# Reading the changes in a nanobody designed against TusB

The target is protein TusB from Gammaproteobacteria: MLHIIKTVSALEDAMPLCSEQDDILLIEDAVYAANSQHNAFSHLKNRSVFVLESDAQARGIANRISPSLTIVNYSGFVELTAKQDKSLTWD

The starting binder is a 117-residue nanobody (VHH): EVQLVESGGGLVQPGGSLTLSCAASGFSSPPYLMAWYRQAPGKKRELVAGIYISGKTSYMDSVKGRFTISRDNAKNSVYLQMNSLRAEDTAVYYCAAKLRGTPILSWGQGTLVTVSS

Co-folded model of the target and the binder:
């Protein structure tokens, strides 16, 4: 299952409900949690996490994304949604 | 002692409807986030829908528009209205809940939903 997370507050609430094999995609304001210095980053440890590059660039944090996370462009976003039969959006 | 008890499962024809209920007891305050999961035979348990104490909801894409999660904070209960049921919705449905500030989920025993002609 793919979990699409739009905000940092939604990330904190959603992560306990996600299975270990689920993919996590951070978009919009949720990309701020991709910085290992962010308070919410601890929720992403030991998880399969992807970050939309364009949203990170728009927010000026693309160079602060933890190397433990995978950066994807729009093509990679489309590939994630095609790979996962089911998705759930958190906002 | 926290307990979650599901009810409302049964046999229904494709296109039919069911309402699942989950009664929570033993919580000192209403759960911050409540959810429904399901597990089909031979498959892993998957999140179907979640609802915050504020009433904000999230749905798995394949059930969006067909299923509605709701809660009654006075009764510490969560509901899943399932409409336009399909064979692929056949599963044991589990209620889960968490309090604010903890990652730990409490689980119910499950209720079986069978969608078959």
């Amino acid at each position: 299952m793919l979990h699409i997370i739009k905000t940092v507050s939604a990330l904190e609430d959603a992560m306990p409900l996600c299975s270990e094999q689920d993919d996590i995609l951070l978009i919009e304001d949720a990309v701020y949690a991709a910085n290992s210095q962010h308070n919410a980053f601890s929720h992403l440890k030991n998880r399969s996490v992807f970050v939309l590059e364009s949203d990170a660039q728009a927010r000026g944090i693309a160079n602060r994304i933890s190397p433990s996370l995978t950066i994807v462009n729009y093509s990679g976003f489309v590939e994630l949604t095609a790979k996962q039969d089911k998705s759930l959006t958190w906002d | 002692e926290v307990q979650l008890v599901e009810s409302g499962g049964g046999l229904v024809q494709p296109g039919g409807s069911l309402t699942l209920s989950c009664a929570a007891s033993g919580f000192s305050s209403p759960p911050y986030l409540m959810a429904w999961y399901r597990q089909a035979p031979g498959k892993k348990r998957e999140l179907v829908a979640g609802i915050y104490i504020s009433g904000k909801t999230s749905y798995m894409d394949s059930v969006k528009g067909r299923f509605t999660i709701s809660r009654d904070n006075a009764k510490n209960s969560v509901y899943l209205q399932m409409n336009s049921l399909r064979a692929e919705d056949t599963a044991v449905y589990y209620c889960a809940a968490k309090l604010r500030g903890t990652p730990i989920l409490s689980w119910g025993q499950g209720t079986l939903v069978t969608v078959s002609s």

The site on TusB has a helical part, with acidic Glu12 and Asp13 beside nonpolar Pro16 and Leu17, and a strand running from Lys86 to Trp90, followed by Asp91. Residues are numbered sequentially along each chain, without an antibody numbering scheme.

All structures and outcomes here are computed predictions, untested by experiment. Each design is compared with the parent sequence, meaning the best one so far.

## A35E and S58I

Should I prioritize A35E with S58I when choosing binders to make? No, predicted binding falls sharply.

In the parent, binder Ala35 in CDR1 grazes target Leu17, while Ser58 in CDR2 hydrogen-bonds to the target's Thr89 backbone and rests against Trp90. The variant has no reliable pose. A charge beside leucine or the loss of the serine hydroxyl could each be responsible.

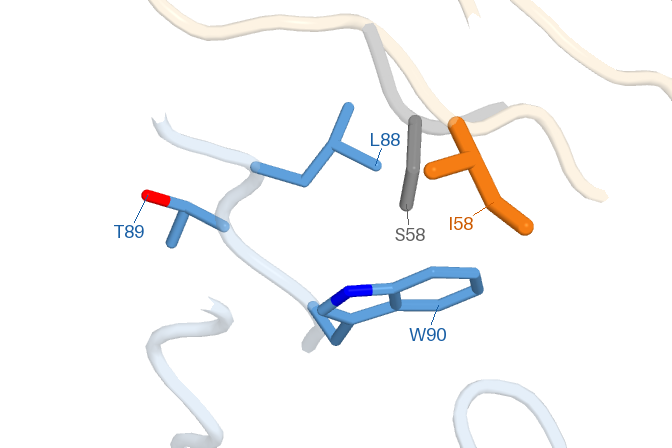
S58I is shown with the old side chain gray, the new one orange, and target Leu88, Thr89 and Trp90 blue. These views use one predicted model apiece and draw its polar contacts as dashes; the text counts only contacts that most of the models share.

## S58D

Does S58D compromise binding? Yes, the prediction is much weaker binding.

No convincing complex emerges. Aspartate cannot donate a hydrogen bond as serine can, and its charge probably sits poorly against the target's Thr89 backbone and Trp90 ring.

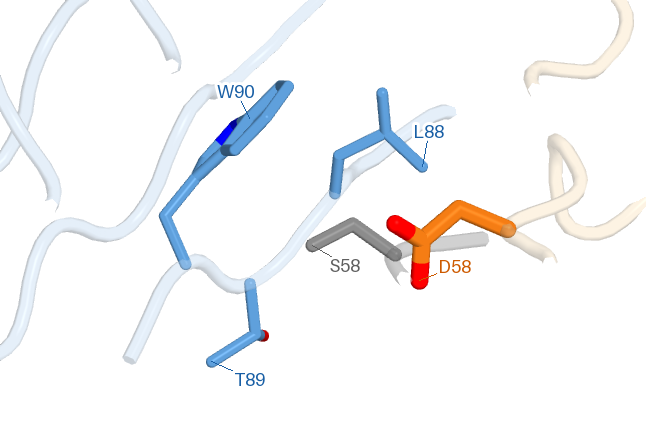
S58D is shown with target Leu88, Thr89 and Trp90.

## L33N

If we make L33N, do we lose affinity? Yes, predicted affinity falls.

Binder Leu33 in CDR1 lies against target Leu17, and the variant cannot be placed with confidence. Asparagine is similar in size but polar, so it likely makes a poorer partner for leucine.

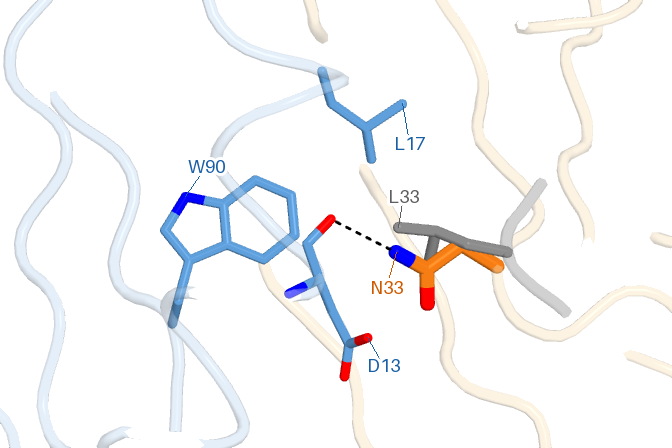
L33N is shown with target Asp13, Leu17 and Trp90.

## K56R

Is K56R an improvement or a regression? Neither; its computed binding is on par with the parent sequence, which stays.

Binder Lys56 in CDR2 only brushes target Asp91, and arginine brushes Asp13 instead. Keeping the charge at a lightly engaged position seems to alter little.

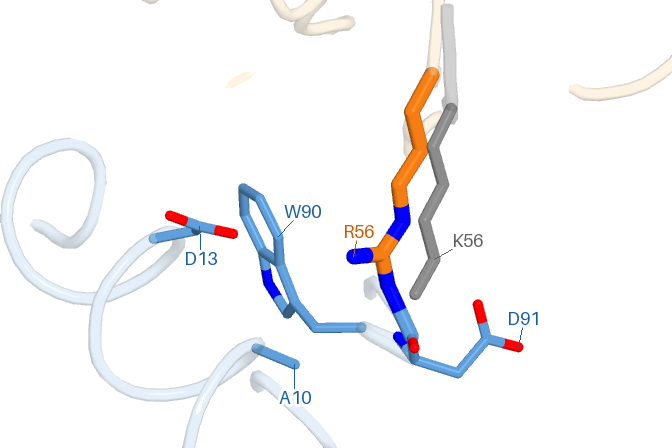
K56R is shown with target Ala10, Asp13, Trp90 and Asp91.

## A35Y

Does A35Y deserve priority? No, binding is expected to drop steeply.

The binder's small Ala35 just reaches target Leu17, whereas tyrosine yields no dependable pose. There is probably too little room here for a ring.

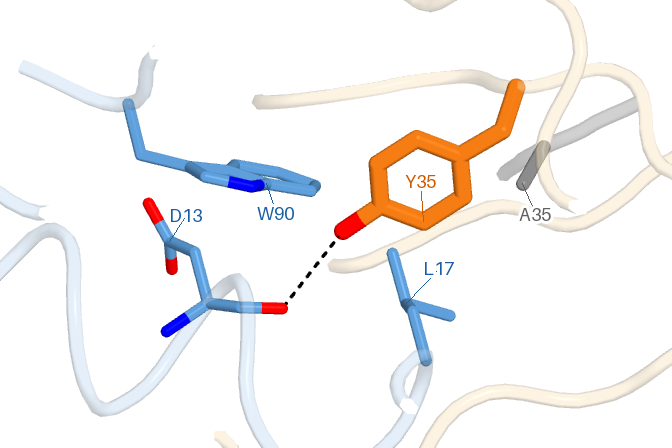
A35Y is shown with target Asp13, Leu17 and Trp90.

## A35I and K98D

Can you tell me if A35I with K98D compromises binding? Yes, modelled binding is weaker.

The parent has Ala35 near target Leu17 and CDR3's Lys98 against target Pro16, but the variant's placement is uncertain. Added bulk, the reversed charge or both may be at fault.

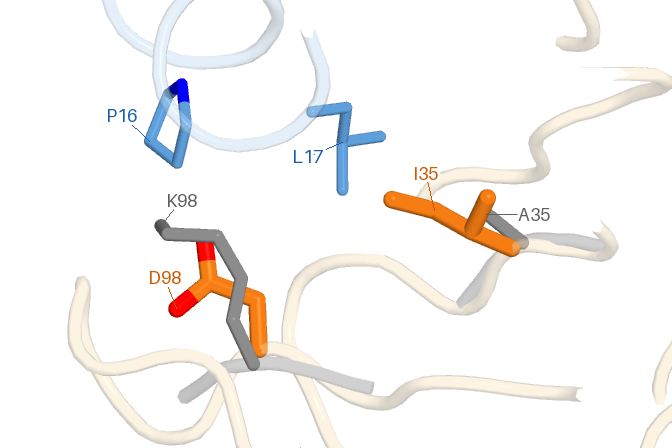
K98D and A35I are laid onto the earlier design's pose, beside target Pro16 and Leu17.

## Y59N and P103M

If we make Y59N and P103M, do we lose affinity? No, we gain predicted affinity, and both changes enter the parent sequence.

In CDR3, Pro103 has no lasting target contact, whereas methionine reaches target Pro16, a suitable partner for a flexible nonpolar chain. Position 59 in CDR2 only skims the target strand before and after. Elsewhere, binder Tyr52 gains a hydrogen bond to target Asp13, and binder Asp61 adds contacts with target Lys86 and Ser87. Neither change can be credited alone.

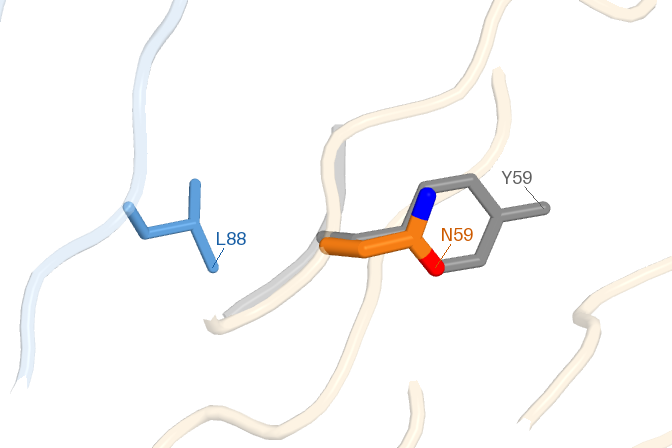
Y59N is shown with target Leu88.

## L33I and L105F

Is L33I with L105F an improvement or a regression? A large regression in predicted binding.

Binder Leu33 and CDR3's Leu105 both press on target Leu17, and replacing them leaves no trustworthy pose. Phenylalanine may crowd this shared contact, though the pair does not isolate its effect.

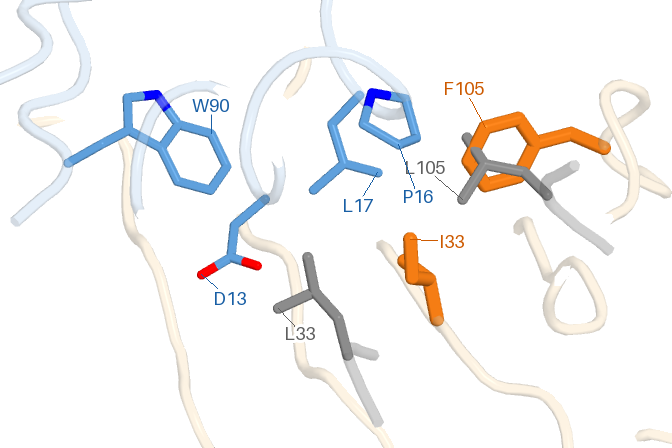
L33I and L105F are shown with target Asp13, Pro16, Leu17 and Trp90.

## L33I and K56R

Should I prioritize L33I with K56R? No, computed binding falls.

Binder Ile33 touches target Asp13 as well as Leu17. Arg56 forms a salt bridge with target Asp91, replacing the backbone hydrogen bond that lysine makes in this parent. Target Asp13 gains a salt bridge with binder Lys98 but loses Tyr52, and binder Leu47 leaves target Leu17. The losses may outweigh the new charge pairs.

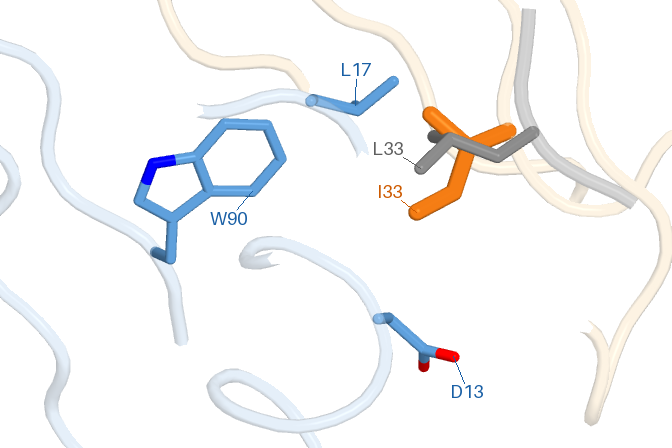
L33I is shown with target Asp13, Leu17 and Trp90.

## Y52K

Does Y52K compromise binding? Yes, it is predicted to weaken it.

Tyr52 in CDR2 hydrogen-bonds to target Asp13 and lies against both Asp13 and Trp90. Lysine makes a salt bridge with Asp13 but misses Trp90, and binder Asp61 loses its added contacts. An opposite charge apparently cannot stand in for the neutral hydrogen bond.

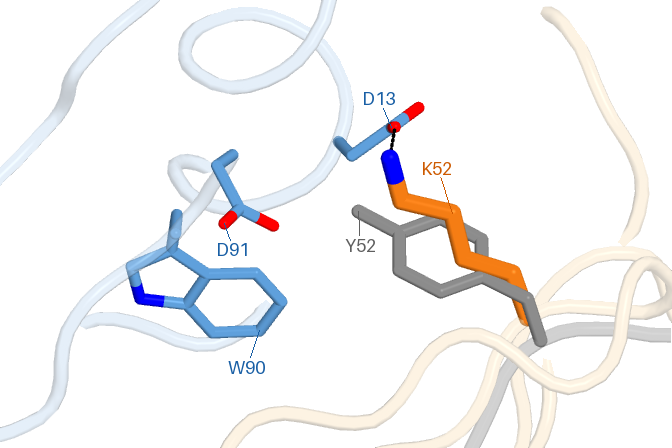
Y52K is shown with target Asp13, Trp90 and Asp91.

## S58A

If we make S58A, do we lose affinity? Yes, expected affinity falls a long way.

Binder Ser58 nestles against target Leu88 and Trp90 while bonding to the Thr89 backbone. Alanine removes only the hydroxyl, yet no reliable pose remains, which points to that hydrogen bond as an anchor.

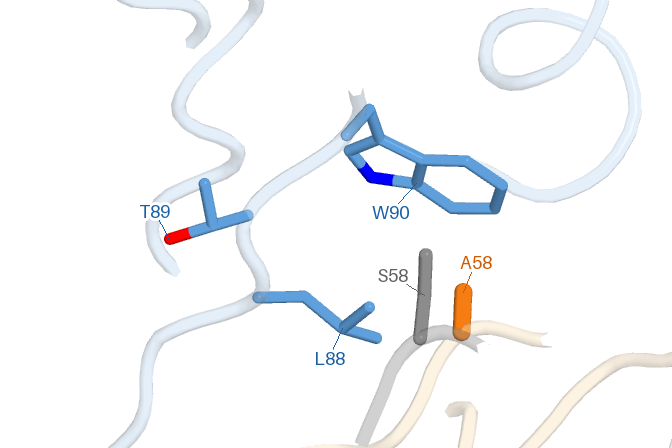
S58A is shown with target Leu88, Thr89 and Trp90.

## N59Y and M103L

Is N59Y with M103L an improvement or a regression? A regression in modelled binding.

Binder position 59 stays at the fringe of the target strand, while Leu103 fails to keep methionine's contact with target Pro16. Leucine's shorter reach is a plausible cause, although the two changes are not separated.

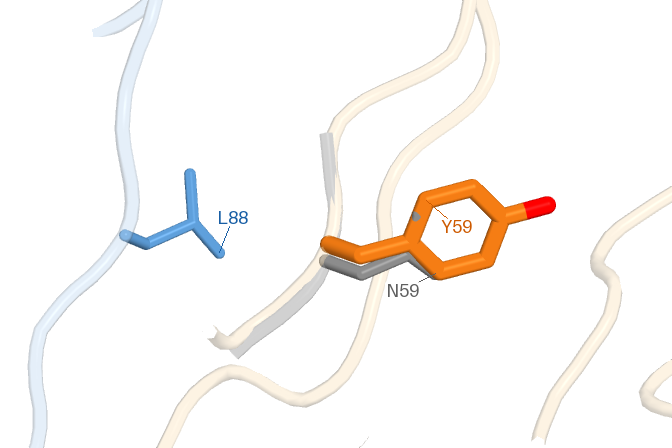
N59Y is shown with target Leu88.

## Y52I

Is Y52I one to prioritize? No, predicted binding declines.

Isoleucine still touches target Asp13 but cannot hydrogen-bond to it, and it misses Trp90. Binder Ser58 and Asp61 also shed some strand contacts, while Ala35 settles against target Leu17. A hydrocarbon is likely a poor neighbour for the aspartate.

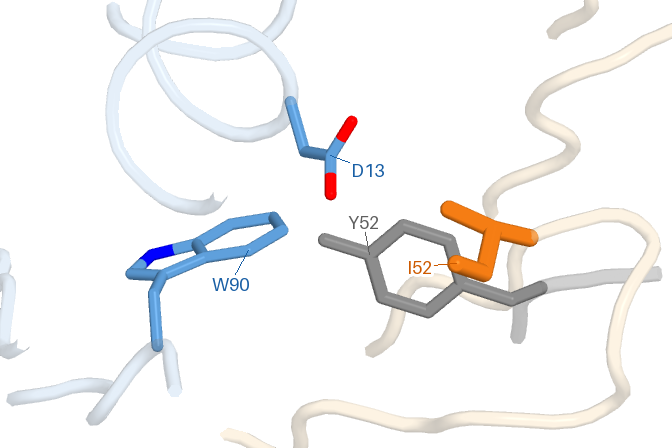
Y52I is shown with target Asp13 and Trp90.

## L33I

Does L33I alone compromise binding? It doesn't; it strengthens predicted binding and joins the parent sequence.

The side chain's contact shifts from target Leu17 to Asp13, and binder Lys56 loses its hydrogen bond to target Asp91. These contacts do not explain the gain. The result does suggest that the earlier L33I pairs suffer from the accompanying change or from the combination.

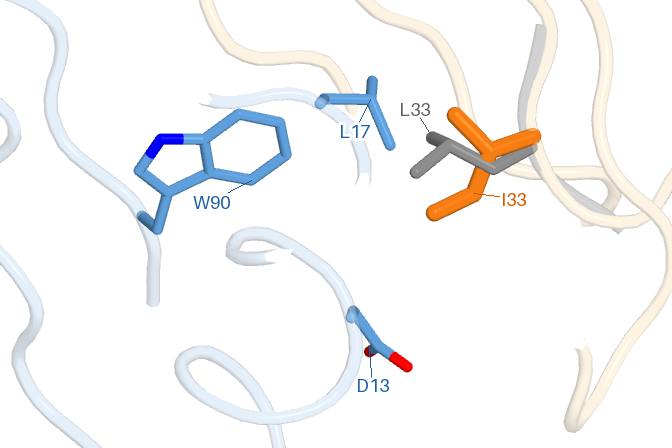
L33I is shown with target Asp13, Leu17 and Trp90.

## Y52L

If we make Y52L, do we lose affinity? Yes, computed affinity drops.

Leucine stays against target Asp13 without the hydrogen bond or the Trp90 contact. Binder Ile33 and Lys56 regain contacts, while Tyr32 and Asp61 lose some. As with isoleucine, the missing polar group is a likely cause.

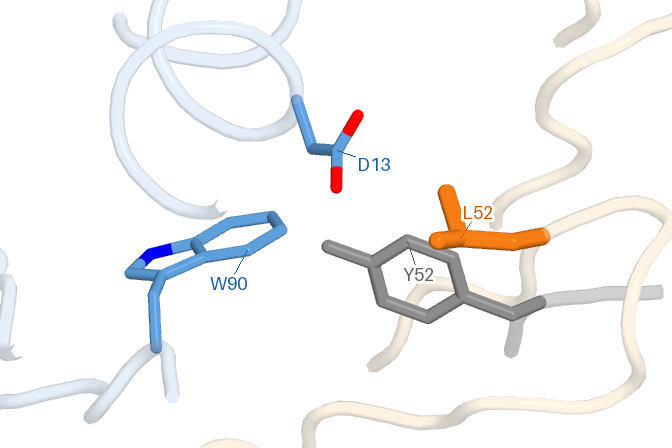
Y52L is shown with target Asp13 and Trp90.

## K56Y

Is K56Y an improvement or a regression? A severe regression in predicted binding.

Binder Lys56 only grazes target Asp91 in this parent, yet tyrosine leaves the complex without a credible pose. Positive charge near the acidic residue may matter, but so light a contact does not explain the size of the drop.

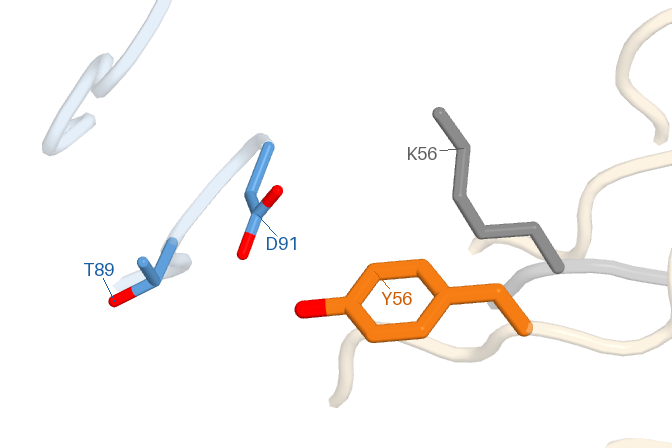
K56Y is shown with target Thr89 and Asp91.

## Y52N

Should I prioritize Y52N? Yes, predicted binding rises, and the change is carried forward.

Asparagine gives up target Trp90 but keeps the hydrogen bond to Asp13. Binder Ile33 and Ala35 now meet target Leu17, and Lys56 bonds to the target's Asp91 backbone. Binder Asp61 loses its added contacts here too, so the neutral hydrogen bond seems to be what sets asparagine apart from lysine, isoleucine and leucine.

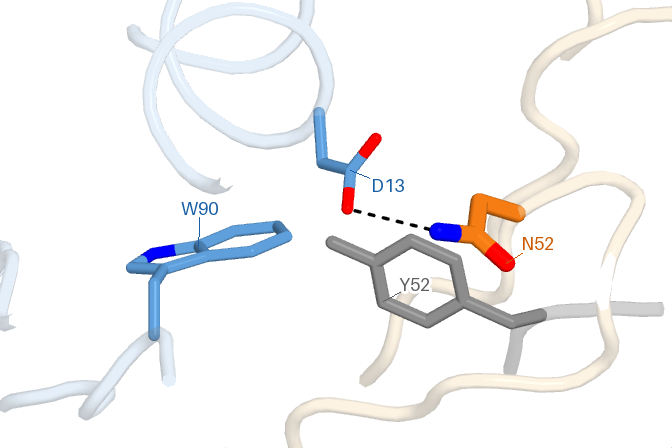
Y52N is shown with target Asp13 and Trp90.

## K56R and N59Y

Do K56R and N59Y together compromise binding? No, modelled binding is about the same, and the parent sequence stays.

Arg56 hydrogen-bonds to target Ser9 in place of Asp91, Tyr59 remains marginal, and binder Met60 loses touch with target Leu88. Trading one hydrogen bond for another may roughly balance out.

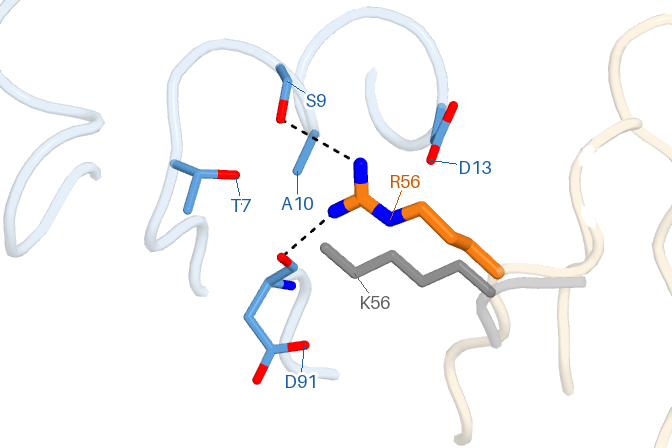
K56R is shown with target Thr7, Ser9, Ala10, Asp13 and Asp91.

## L105A

If we make L105A, do we lose affinity? Yes, affinity is predicted to fall.

Binder Leu105 rests on target Leu17, which alanine appears too short to reach. Binder Ser58 also loses its bond to target Thr89, and Met60 its contact with target Leu88, suggesting that the leucine steadies the wider interface.

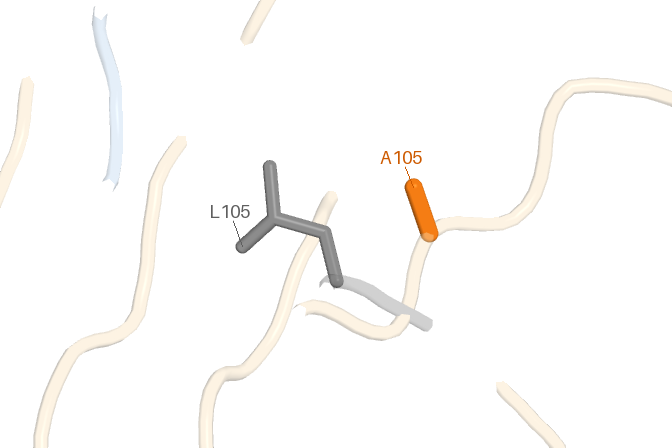
L105A is shown with the old binder laid onto the new pose and no target residue close enough to draw.

## What TusB wants from a binder

The best design carries L33I, Y52N, Y59N and P103M: EVQLVESGGGLVQPGGSLTLSCAASGFSSPPYIMAWYRQAPGKKRELVAGINISGKTSNMDSVKGRFTISRDNAKNSVYLQMNSLRAEDTAVYYCAAKLRGTMILSWGQGTLVTVSS

It ranks far above the start in predicted binding, and its interface is modelled with moderate confidence.

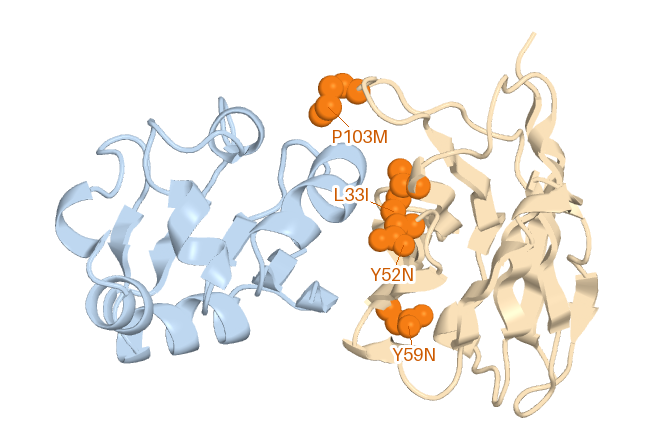
The final complex has the target in pale blue, the binder in pale orange, and side chains that differ from the start as orange spheres.

Along the target strand, the predictions favor serine at binder position 58, bonded to the Thr89 backbone. The binder's framework adds contacts that these designs do not test directly: Asp61 bonds to target Ser87, Glu46 pairs with Lys86, and Leu47 and Met60 lie against Leu88.

On the helical side, they favor nonpolar binder residues around target Leu17: isoleucine at 33, a small alanine at 35 and leucine at 105. Methionine at 103 covers target Pro16, though its benefit is seen only together with Asn59. For the target's acidic residues, they favor a neutral hydrogen-bonding side chain at 52 facing Asp13, preferably asparagine, and lysine at 56 near Asp91, where arginine is sometimes tolerated. Binder Tyr32 also bonds to target Asp13, and Arg100 pairs with target Glu12.

The predictions disfavor replacing Ser58 with alanine or aspartate, adding bulk at 35, putting asparagine at 33 or tyrosine at 56, trimming Leu105 to alanine, and placing lysine or an aliphatic side chain at 52.